A tryptophan, the only one in the site, lay on a strand of the target, a bacterial NlpC/P60 domain-containing protein. The surface facing the nanobody (VHH) binder combined largely hydrophobic strands with a helical stretch rich in aromatic side chains. Nothing here was measured: the structures were modelled, and every effect on binding was a computed judgement of the predicted interface.

Target sequence: MGIETGANCQNFAYELLRHFGRQVPYFRSSNLWDDTEHTITVDQYQPLDLLLFSPTHNAWGAHVAVHVGNDRAIHLSRRVGLAAVWPLAQFAEYPQYRVLLGGKRALFTNSDRSF

Starting nanobody: DVQLVESGGGLVQPGGSLRLSCAASGFTFSSAVMGWFRQAPGKEREFIGSISPSGSSTFYAVSEKGRFTISRDNSKNTLYLQMNSLRPEDTAVYYCAAGRDLISLLTSEYWGQGTLVTVSS

Predicted structure:
């Protein structure tokens, strides 16, 4: 089994949102951060918000995770190669994730699919 | 009185296969999103994948879906994880979980007791 690279963290997040009927184009992290057509920027997080983490205040190459409530986010962890649910505070323990730039909330759904 | 009971773990050689089962009771199984997690010694619990209540849709956390397959049989209230081409790195306790939706599943509403899979020569 191969562990995919950092580009896959974004695709994992977008695929998770699609599973819940939310549509976000397959943006690179900086394009996601700059987007105002498909997402809005938020600083009080709800489930399914996309969270961007970076070593700096620059969104280029930022790591993308999905907020799952209770100050936790699921992300494709480069350290273990599988999806992990971390408290938000845990991201700050790593230099590559120490700056939480903010959140992006998808504006559009294709259809509401309840489990 | 929700109960989730994993079984099918054991010792297997690298390259081998195992099928894990999760017997569920105490809730309406066919209405629940079900999923698999694992936790290796000294590591955090990791999400493997989930399956919709009807079984018509699956989501896998990584590109592992060529080796691992999640399925369910609603007539038997049972969730399955088929694991092929096992590697030592797959050694972990495997847990099933249930939730109203994927978010509830990921925030750990209901968990099984776990079944140990050891992949070793």
């Amino acid at each position: 089994m191969g562990i995919e690279t950092g580009a896959n963290c974004q695709n994992f997040a977008y695929e998770l949102l699609r599973h819940f009927g939310r549509q976000v184009p397959y943006f690179r992290s900086s394009n996601l951060w700059d987007d105002t057509e498909h997402t809005i920027t938020v600083d009080q997080y709800q489930p399914l918000d996309l969270l961007l983490f970076s070593p700096t205040h620059n969104a280029w190459g930022a790591h993308v995770a999905v907020h799952v409530g209770n100050d936790r986010a699921i992300h494709l962890s480069r350290r273990v190669g599988l999806a992990a649910v971390w408290p938000l505070a845990q991201f700050a323990e790593y230099p590559q994730y120490r700056v939480l730039l903010g959140g992006k909330r998808a504006l559009f759904t294709n259809s509401d699919r309840s489990f | 009185d929700v109960q989730l009971v994993e079984s099918g773990g054991g010792l297997v050689q690298p390259g081998g296969s195992l099928r894990l089962s999760c017997a569920a009771s105490g809730f309406t199984f066919s209405s629940a999103v079900m999923g698999w997690f694992r936790q290796a010694p000294g590591k955090e619990r990791e999400f493997i994948g989930s399956i919709s209540p009807s079984g018509s849709s699956t989501f896998y956390a990584v590109s592992e879906k060529g080796r691992f397959t999640i399925s369910r049989d609603n007539s038997k209230n049972t969730l399955y994880l088929q694991m092929n081409s096992l590697r030592p790195e797959d050694t972990a306790v495997y847990y099933c979980a249930a939730g109203r939706d994927l978010i509830s599943l990921l925030t750990s509403e209901y968990w099984g007791q776990g079944t140990l899979v050891t992949v070793s020569s």

Numbering ran sequentially along each chain and followed no antibody scheme. In the starting model, the binder's CDR2 residue Phe59 lay against target Phe12, Glu15, Leu16 and His19 on the helix. From CDR3, Leu102 met target His19 and Phe20, Ile103 spanned target Phe20 and Val68, Leu106 touched target Ile74, and Thr107 rested on target Val68. Binder Val33, Ser52 and Pro53 gathered around Phe115, the target's last residue.

The framework also took part. Binder Glu44 hydrogen-bonded to that tryptophan, Trp86, and to target Gln90. Binder Phe47 lay against target Ile74 and Ala83 and shared a main-chain hydrogen bond with the latter, while binder Glu46 and Val62 touched target Leu82. Each variant was built on the best design so far, the incumbent, and compared with it.

Arg100Glu, in CDR3, left predicted affinity about level, and the starting design remained the incumbent. Neither arginine nor glutamate kept a steady contact with the target, which probably explained why a full charge reversal mattered so little. Elsewhere, binder Pro53 lost its contact with target Phe115.

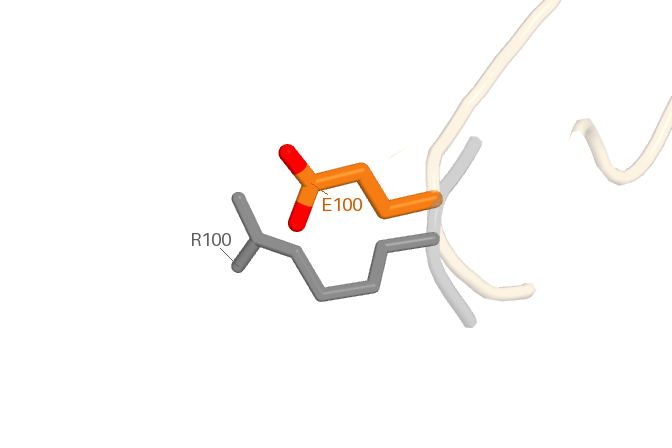
Arg100Glu, with the old side chain in gray and the new one in orange; target residues, blue in these close-ups, were too distant to be drawn here. Each close-up shows one of several predicted models, with close polar atoms joined by dashes; the description keeps to bonds found in a majority of the models.

With Thr107Leu, further along CDR3, predicted affinity rose, and this variant became the incumbent. Threonine had reached only target Val68, whereas leucine lay against Arg72 as well. A longer, wholly nonpolar side chain seemed to suit these strands, where it could cover the valine and perhaps the aliphatic stem of the arginine. Binder Pro53 again came away from target Phe115.

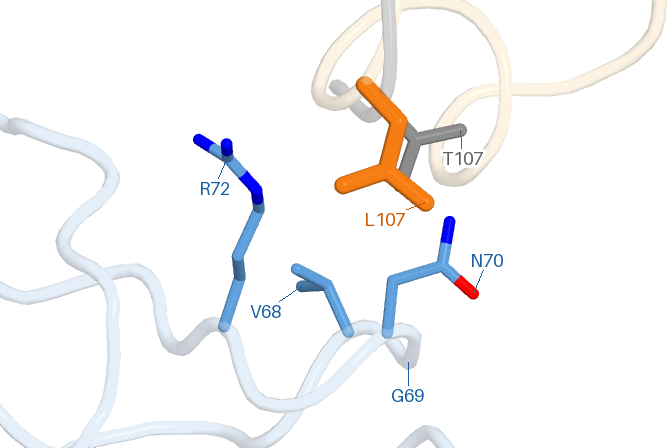
Thr107Leu beside target Val68, Gly69, Asn70 and Arg72.

Phe59Leu, in CDR2, sent predicted affinity sharply down and was discarded. Phenylalanine had covered target Phe12, Glu15, Leu16 and His19, but with leucine the nanobody could not be placed reliably, so there were no new contacts to read. Leucine kept the hydrophobic character, which suggested that the size or flat face of the ring mattered against this helix.

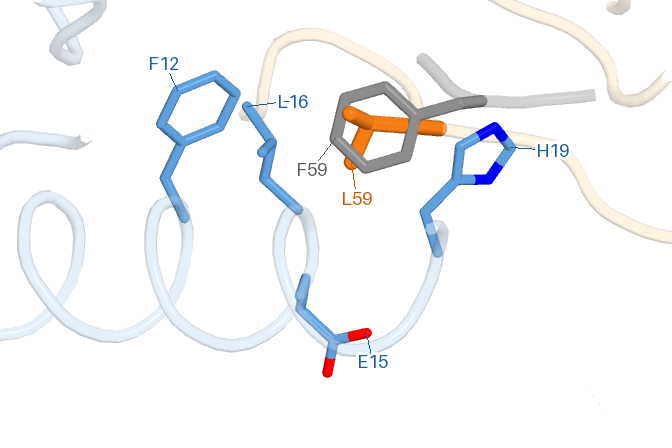
Phe59Leu with target Phe12, Glu15, Leu16 and His19.

The CDR3 substitution Ile103Leu raised predicted affinity and was carried forward alongside Leu107. Leucine kept the isoleucine's contacts with target Phe20 and Val68 and added target Leu48. As the two side chains are isomers, the gain probably came from shape: branching one carbon further from the backbone may have put more bulk into this hydrophobic patch. Binder Leu107 also picked up target Gly69, while binder Val62 lost a contact it had been making with target Phe12.

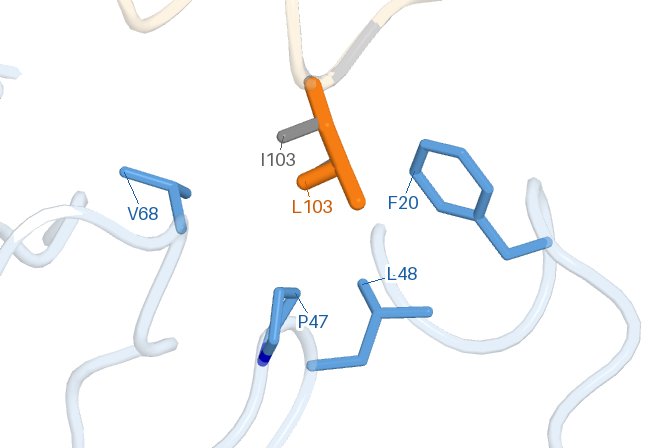
Ile103Leu among target Phe20, Pro47, Leu48 and Val68.

After Ser52Asn, in CDR2, predicted affinity was essentially unchanged, and the incumbent stayed. By this stage the serine had no persistent target contact, and asparagine only grazed target Phe115. Binder Val62 regained target Phe12. Exchanging one small polar residue for another at the fringe of the interface apparently offered little.

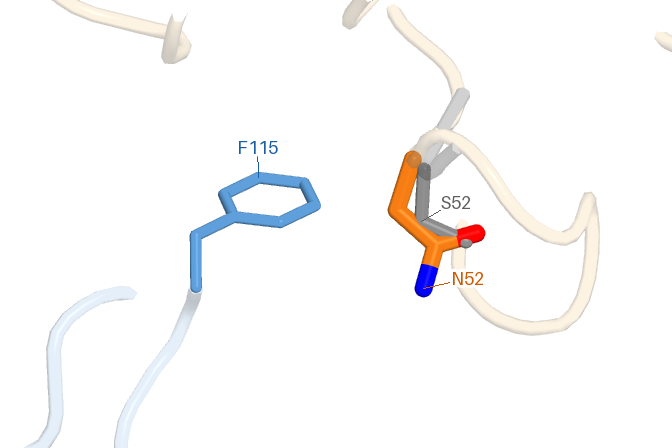
Ser52Asn near target Phe115.

Leu107Phe, in CDR3, brought a large fall in predicted affinity and was dropped. In the incumbent, leucine lay across target Val68, Gly69, Asn70 and Arg72. Phenylalanine retained only Val68 and Arg72, and the nanobody shifted on the target. Binder Ser50 and Ser57 gained hydrogen bonds to target His19, and binder Leu102 moved from His19 to target Leu16. Meanwhile binder Leu103 lost target Phe20, and binder Glu44 lost its hydrogen bond to target Gln90. The rigid ring probably did not fit where leucine had, and the new hydrogen bonds did not appear to repay the disturbance.

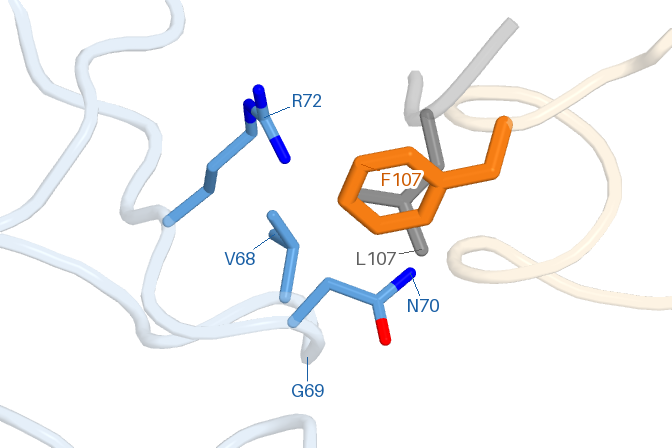
Leu107Phe with target Val68, Gly69, Asn70 and Arg72.

Phe59Ile lowered predicted affinity steeply and was not kept. The CDR2 ring's contacts along the target helix gave way to a model with no dependable binding orientation. Isoleucine, bulky close to the backbone and short in reach, presumably could not supply the same broad surface.

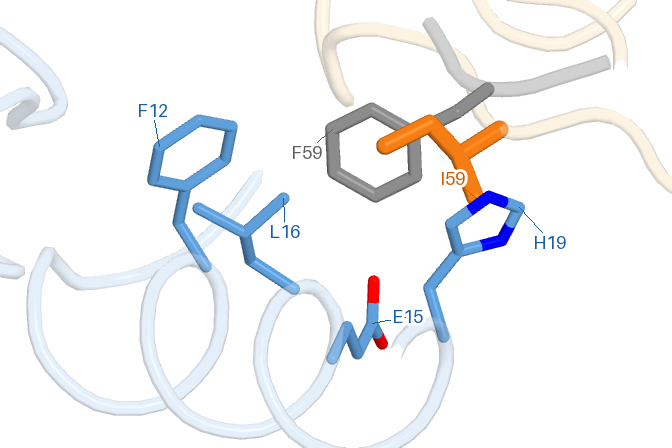
Phe59Ile beside target Phe12, Glu15, Leu16 and His19.

For Leu102Tyr, in CDR3, predicted affinity fell far below the incumbent's, so leucine stayed. It had rested on target His19 and Phe20, while the tyrosine variant yielded no trustworthy arrangement of the complex. A longer ring with a polar tip may have been hard to accommodate, even among aromatic neighbours, though no contacts were available to confirm this.

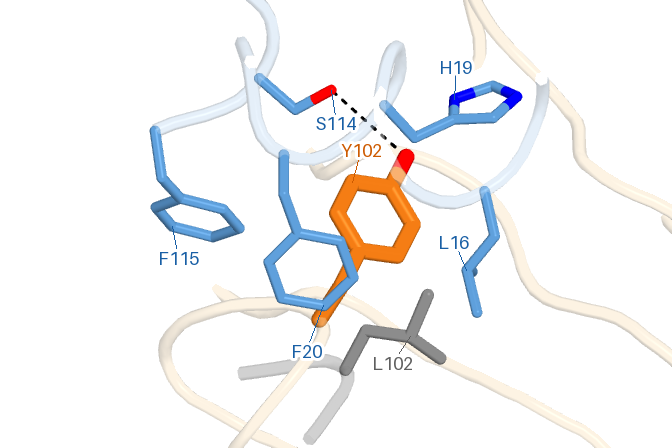
Leu102Tyr with target Leu16, His19, Phe20, Ser114 and Phe115.

Phe59Leu came up again, now on the incumbent carrying Leu103, and predicted affinity once more dropped heavily. Where phenylalanine had sat on the target helix, leucine left the placement of the binder uncertain, and the variant was set aside. The improved CDR3 evidently did not make the CDR2 ring dispensable.

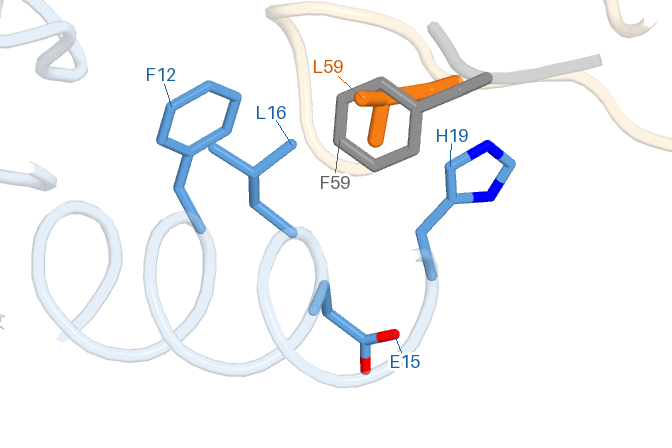
Phe59Leu shown against target Phe12, Glu15, Leu16 and His19.

Glu109Thr, near the end of CDR3, made no appreciable difference to predicted affinity and was not adopted. Glutamate had only brushed target Arg72, and threonine made no lasting contact. Opposite charges can attract, but this glancing pair seemed to contribute little.

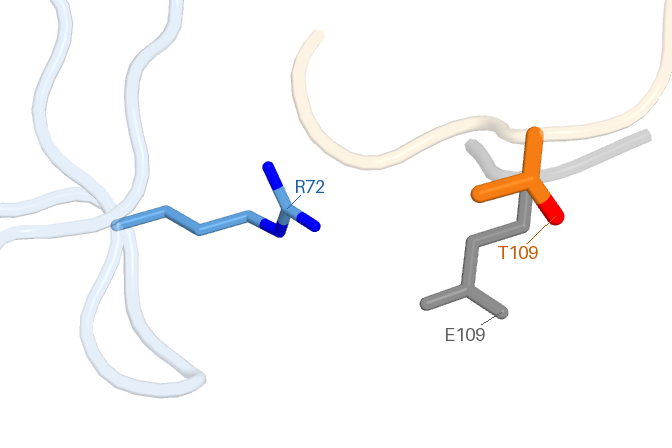
Glu109Thr near target Arg72.

With Phe59Met in CDR2, predicted affinity fell a long way, and the incumbent stood. No reliable complex emerged to compare with phenylalanine's packing on target Phe12, Glu15, Leu16 and His19. Methionine often adapts to hydrophobic surfaces, but its length and flexibility were apparently no substitute for a rigid ring here.

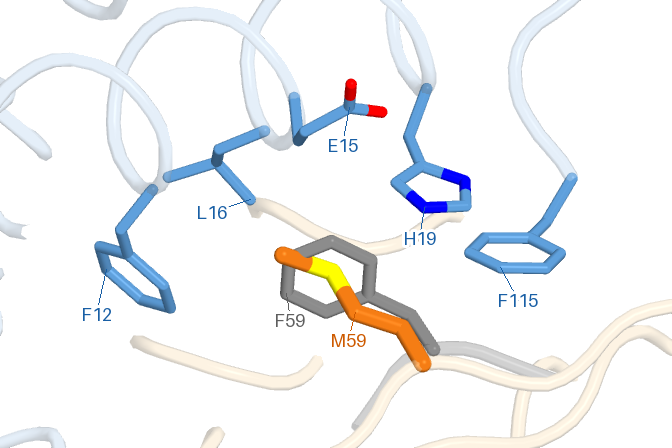
Phe59Met with target Phe12, Glu15, Leu16, His19 and Phe115.

Phe59Asn likewise cut predicted affinity severely and was rejected. Again the binder had no well-determined position. An amide could in principle have hydrogen-bonded to target Glu15 or His19, but it was probably too small and polar to replace the ring over target Phe12 and Leu16.

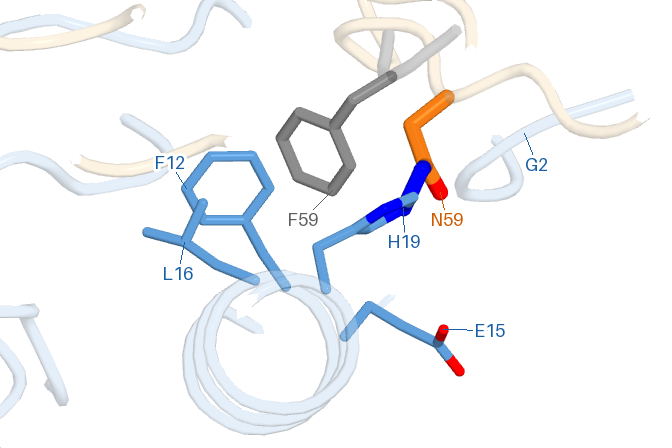
Phe59Asn with target Gly2, Phe12, Glu15, Leu16 and His19.

Leu107Ile, in CDR3, lowered predicted affinity, and leucine was retained. Isoleucine touched only target Val68, giving up Gly69, Asn70 and Arg72. Like the original threonine, it branched at the first side-chain carbon, and it had the same narrow footprint. This suggested that the position needed leucine's shape as well as its hydrophobicity.

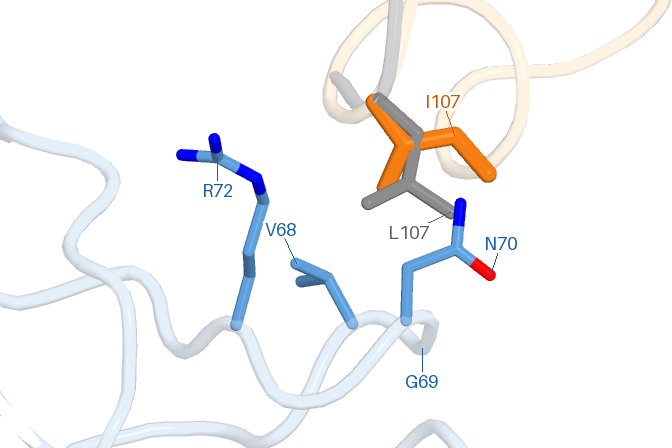
Leu107Ile beside target Val68, Gly69, Asn70 and Arg72.

Gly99Ala, at the start of CDR3, lifted predicted affinity and joined Leu103 and Leu107 in the incumbent. Neither residue was in steady contact with the target, so the contacts did not explain the gain. Alanine permits fewer backbone conformations than glycine and may have steadied the loop, but that remained conjecture.

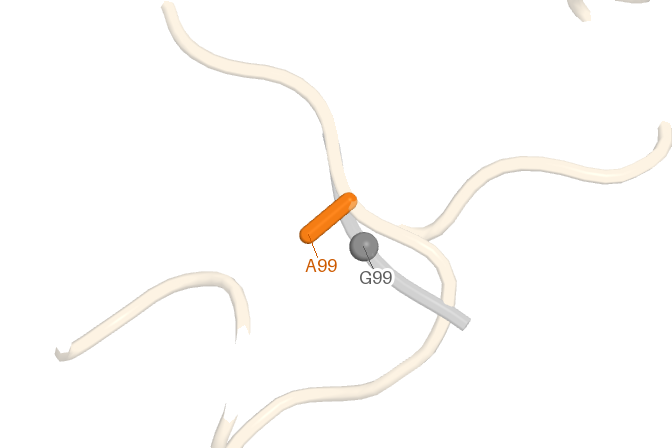
Gly99Ala, with no target residue near enough to be drawn.

Under Leu106Phe, also in CDR3, predicted affinity held roughly steady, and the incumbent kept its leucine. Leucine had touched target Ile74 alone, while phenylalanine also reached target Leu16 and Val68, and binder Phe47 regained packing against target Ala83. There seemed to be room for a ring, but the wider contact brought no clear benefit.

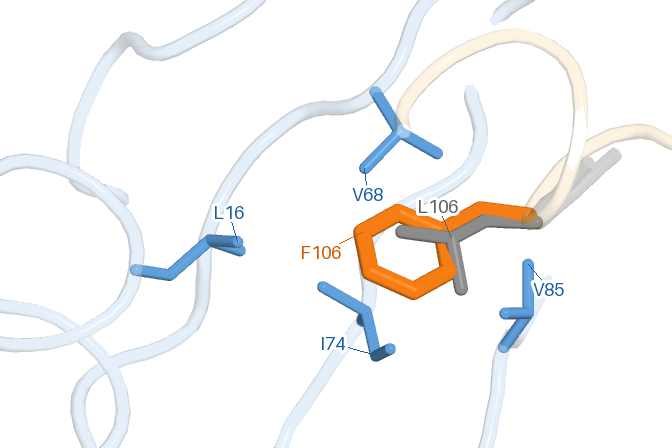
Leu106Phe among target Leu16, Val68, Ile74 and Val85.

Val33Met, in CDR1, produced a steep fall in predicted affinity and was discarded. Valine had touched target Phe115 in the starting model but had no stable target contact in the incumbent, and methionine made none either. The contacts therefore offered no explanation. One possibility was that the longer side chain crowded the binder's own loops.

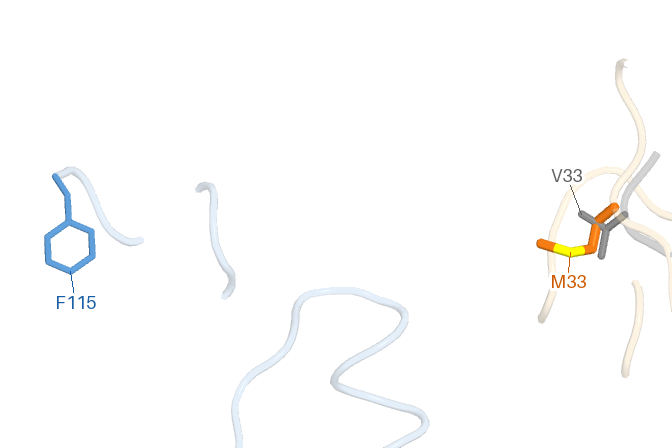
Val33Met near target Phe115.

Leu102Trp, in CDR3, reduced predicted affinity greatly and was not carried forward. Tryptophan kept target Phe20 but exchanged His19 for Leu16, and binder Leu103 gained a contact with target Pro47. Together with the tyrosine result, this suggested that large aromatic side chains fitted poorly where leucine lay against His19 and Phe20.

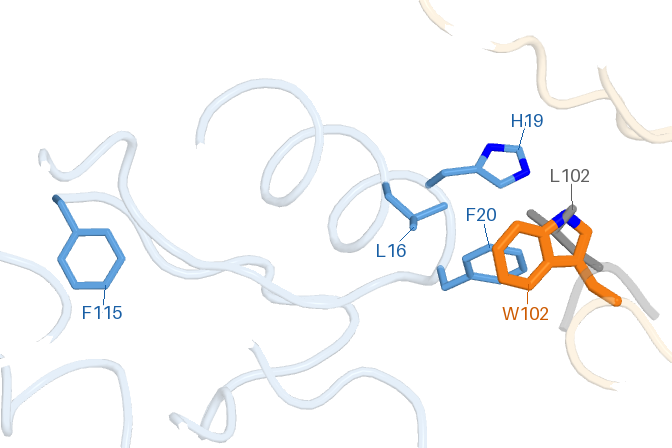
Leu102Trp with target Leu16, His19, Phe20 and Phe115.

Phe59Tyr added a hydroxyl to the CDR2 ring, and predicted affinity fell sharply, leaving the incumbent in place. Tyrosine still met target Leu16 and His19 but lost Phe12 and Glu15. Aromatic character alone was thus apparently insufficient. The hydroxyl may have lacked room, or been costly to bury without a partner.

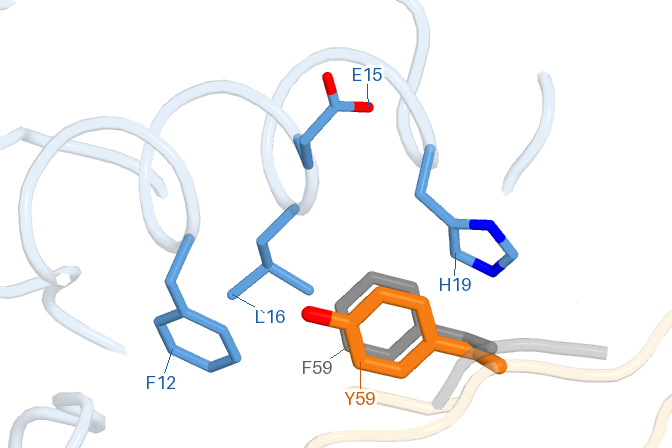
Phe59Tyr beside target Phe12, Glu15, Leu16 and His19.

The best design overall carried Gly99Ala, Ile103Leu and Thr107Leu, all in CDR3. Its predicted affinity stood far above that of the starting nanobody, although the interface was modelled with only moderate confidence.

Final nanobody: DVQLVESGGGLVQPGGSLRLSCAASGFTFSSAVMGWFRQAPGKEREFIGSISPSGSSTFYAVSEKGRFTISRDNSKNTLYLQMNSLRPEDTAVYYCAAARDLLSLLLSEYWGQGTLVTVSS

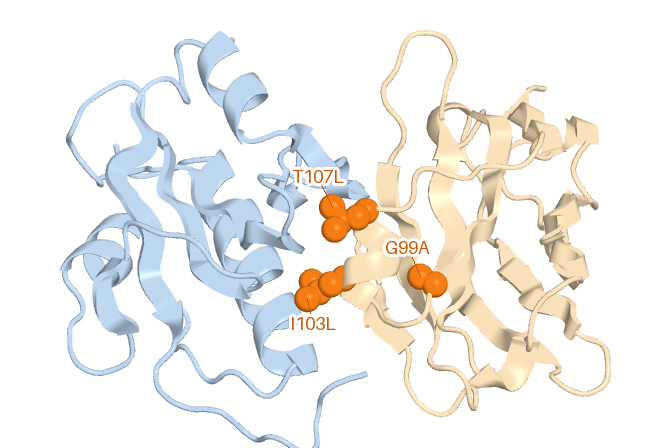
The whole final complex, with the target in pale blue, the binder in pale orange and the side chains from Gly99Ala, Ile103Leu and Thr107Leu as orange spheres.

Taken together, the predictions favoured a binder that covered the target's helix and neighbouring strands with closely fitted hydrophobic side chains. At binder position 59 they favoured phenylalanine against target Phe12, Glu15, Leu16 and His19. In CDR3 they preferred leucine at 102 for target His19 and Phe20, at 103 for target Phe20, Leu48 and Val68, and at 107 for target Val68 and Arg72. Position 106, over target Ile74, accepted leucine or phenylalanine, and alanine was preferred to glycine at 99 despite having no steady target contact.

The framework supplied the rest of the main interface, including hydrogen bonds from binder Glu44 to target Trp86 and between the backbones of binder Phe47 and target Ala83, with packing around target Leu82. These positions were never varied, and neither was binder Lys43, which sat near the like charge of target Arg78, so their preferences remained unknown. Polar substitutions at binder positions 52, 100 and 109 made little difference. The predictions argued against aliphatic, amide or hydroxyl-bearing replacements for Phe59, large rings at 102 and 107, beta-branched side chains at 103 and 107, and methionine at 33.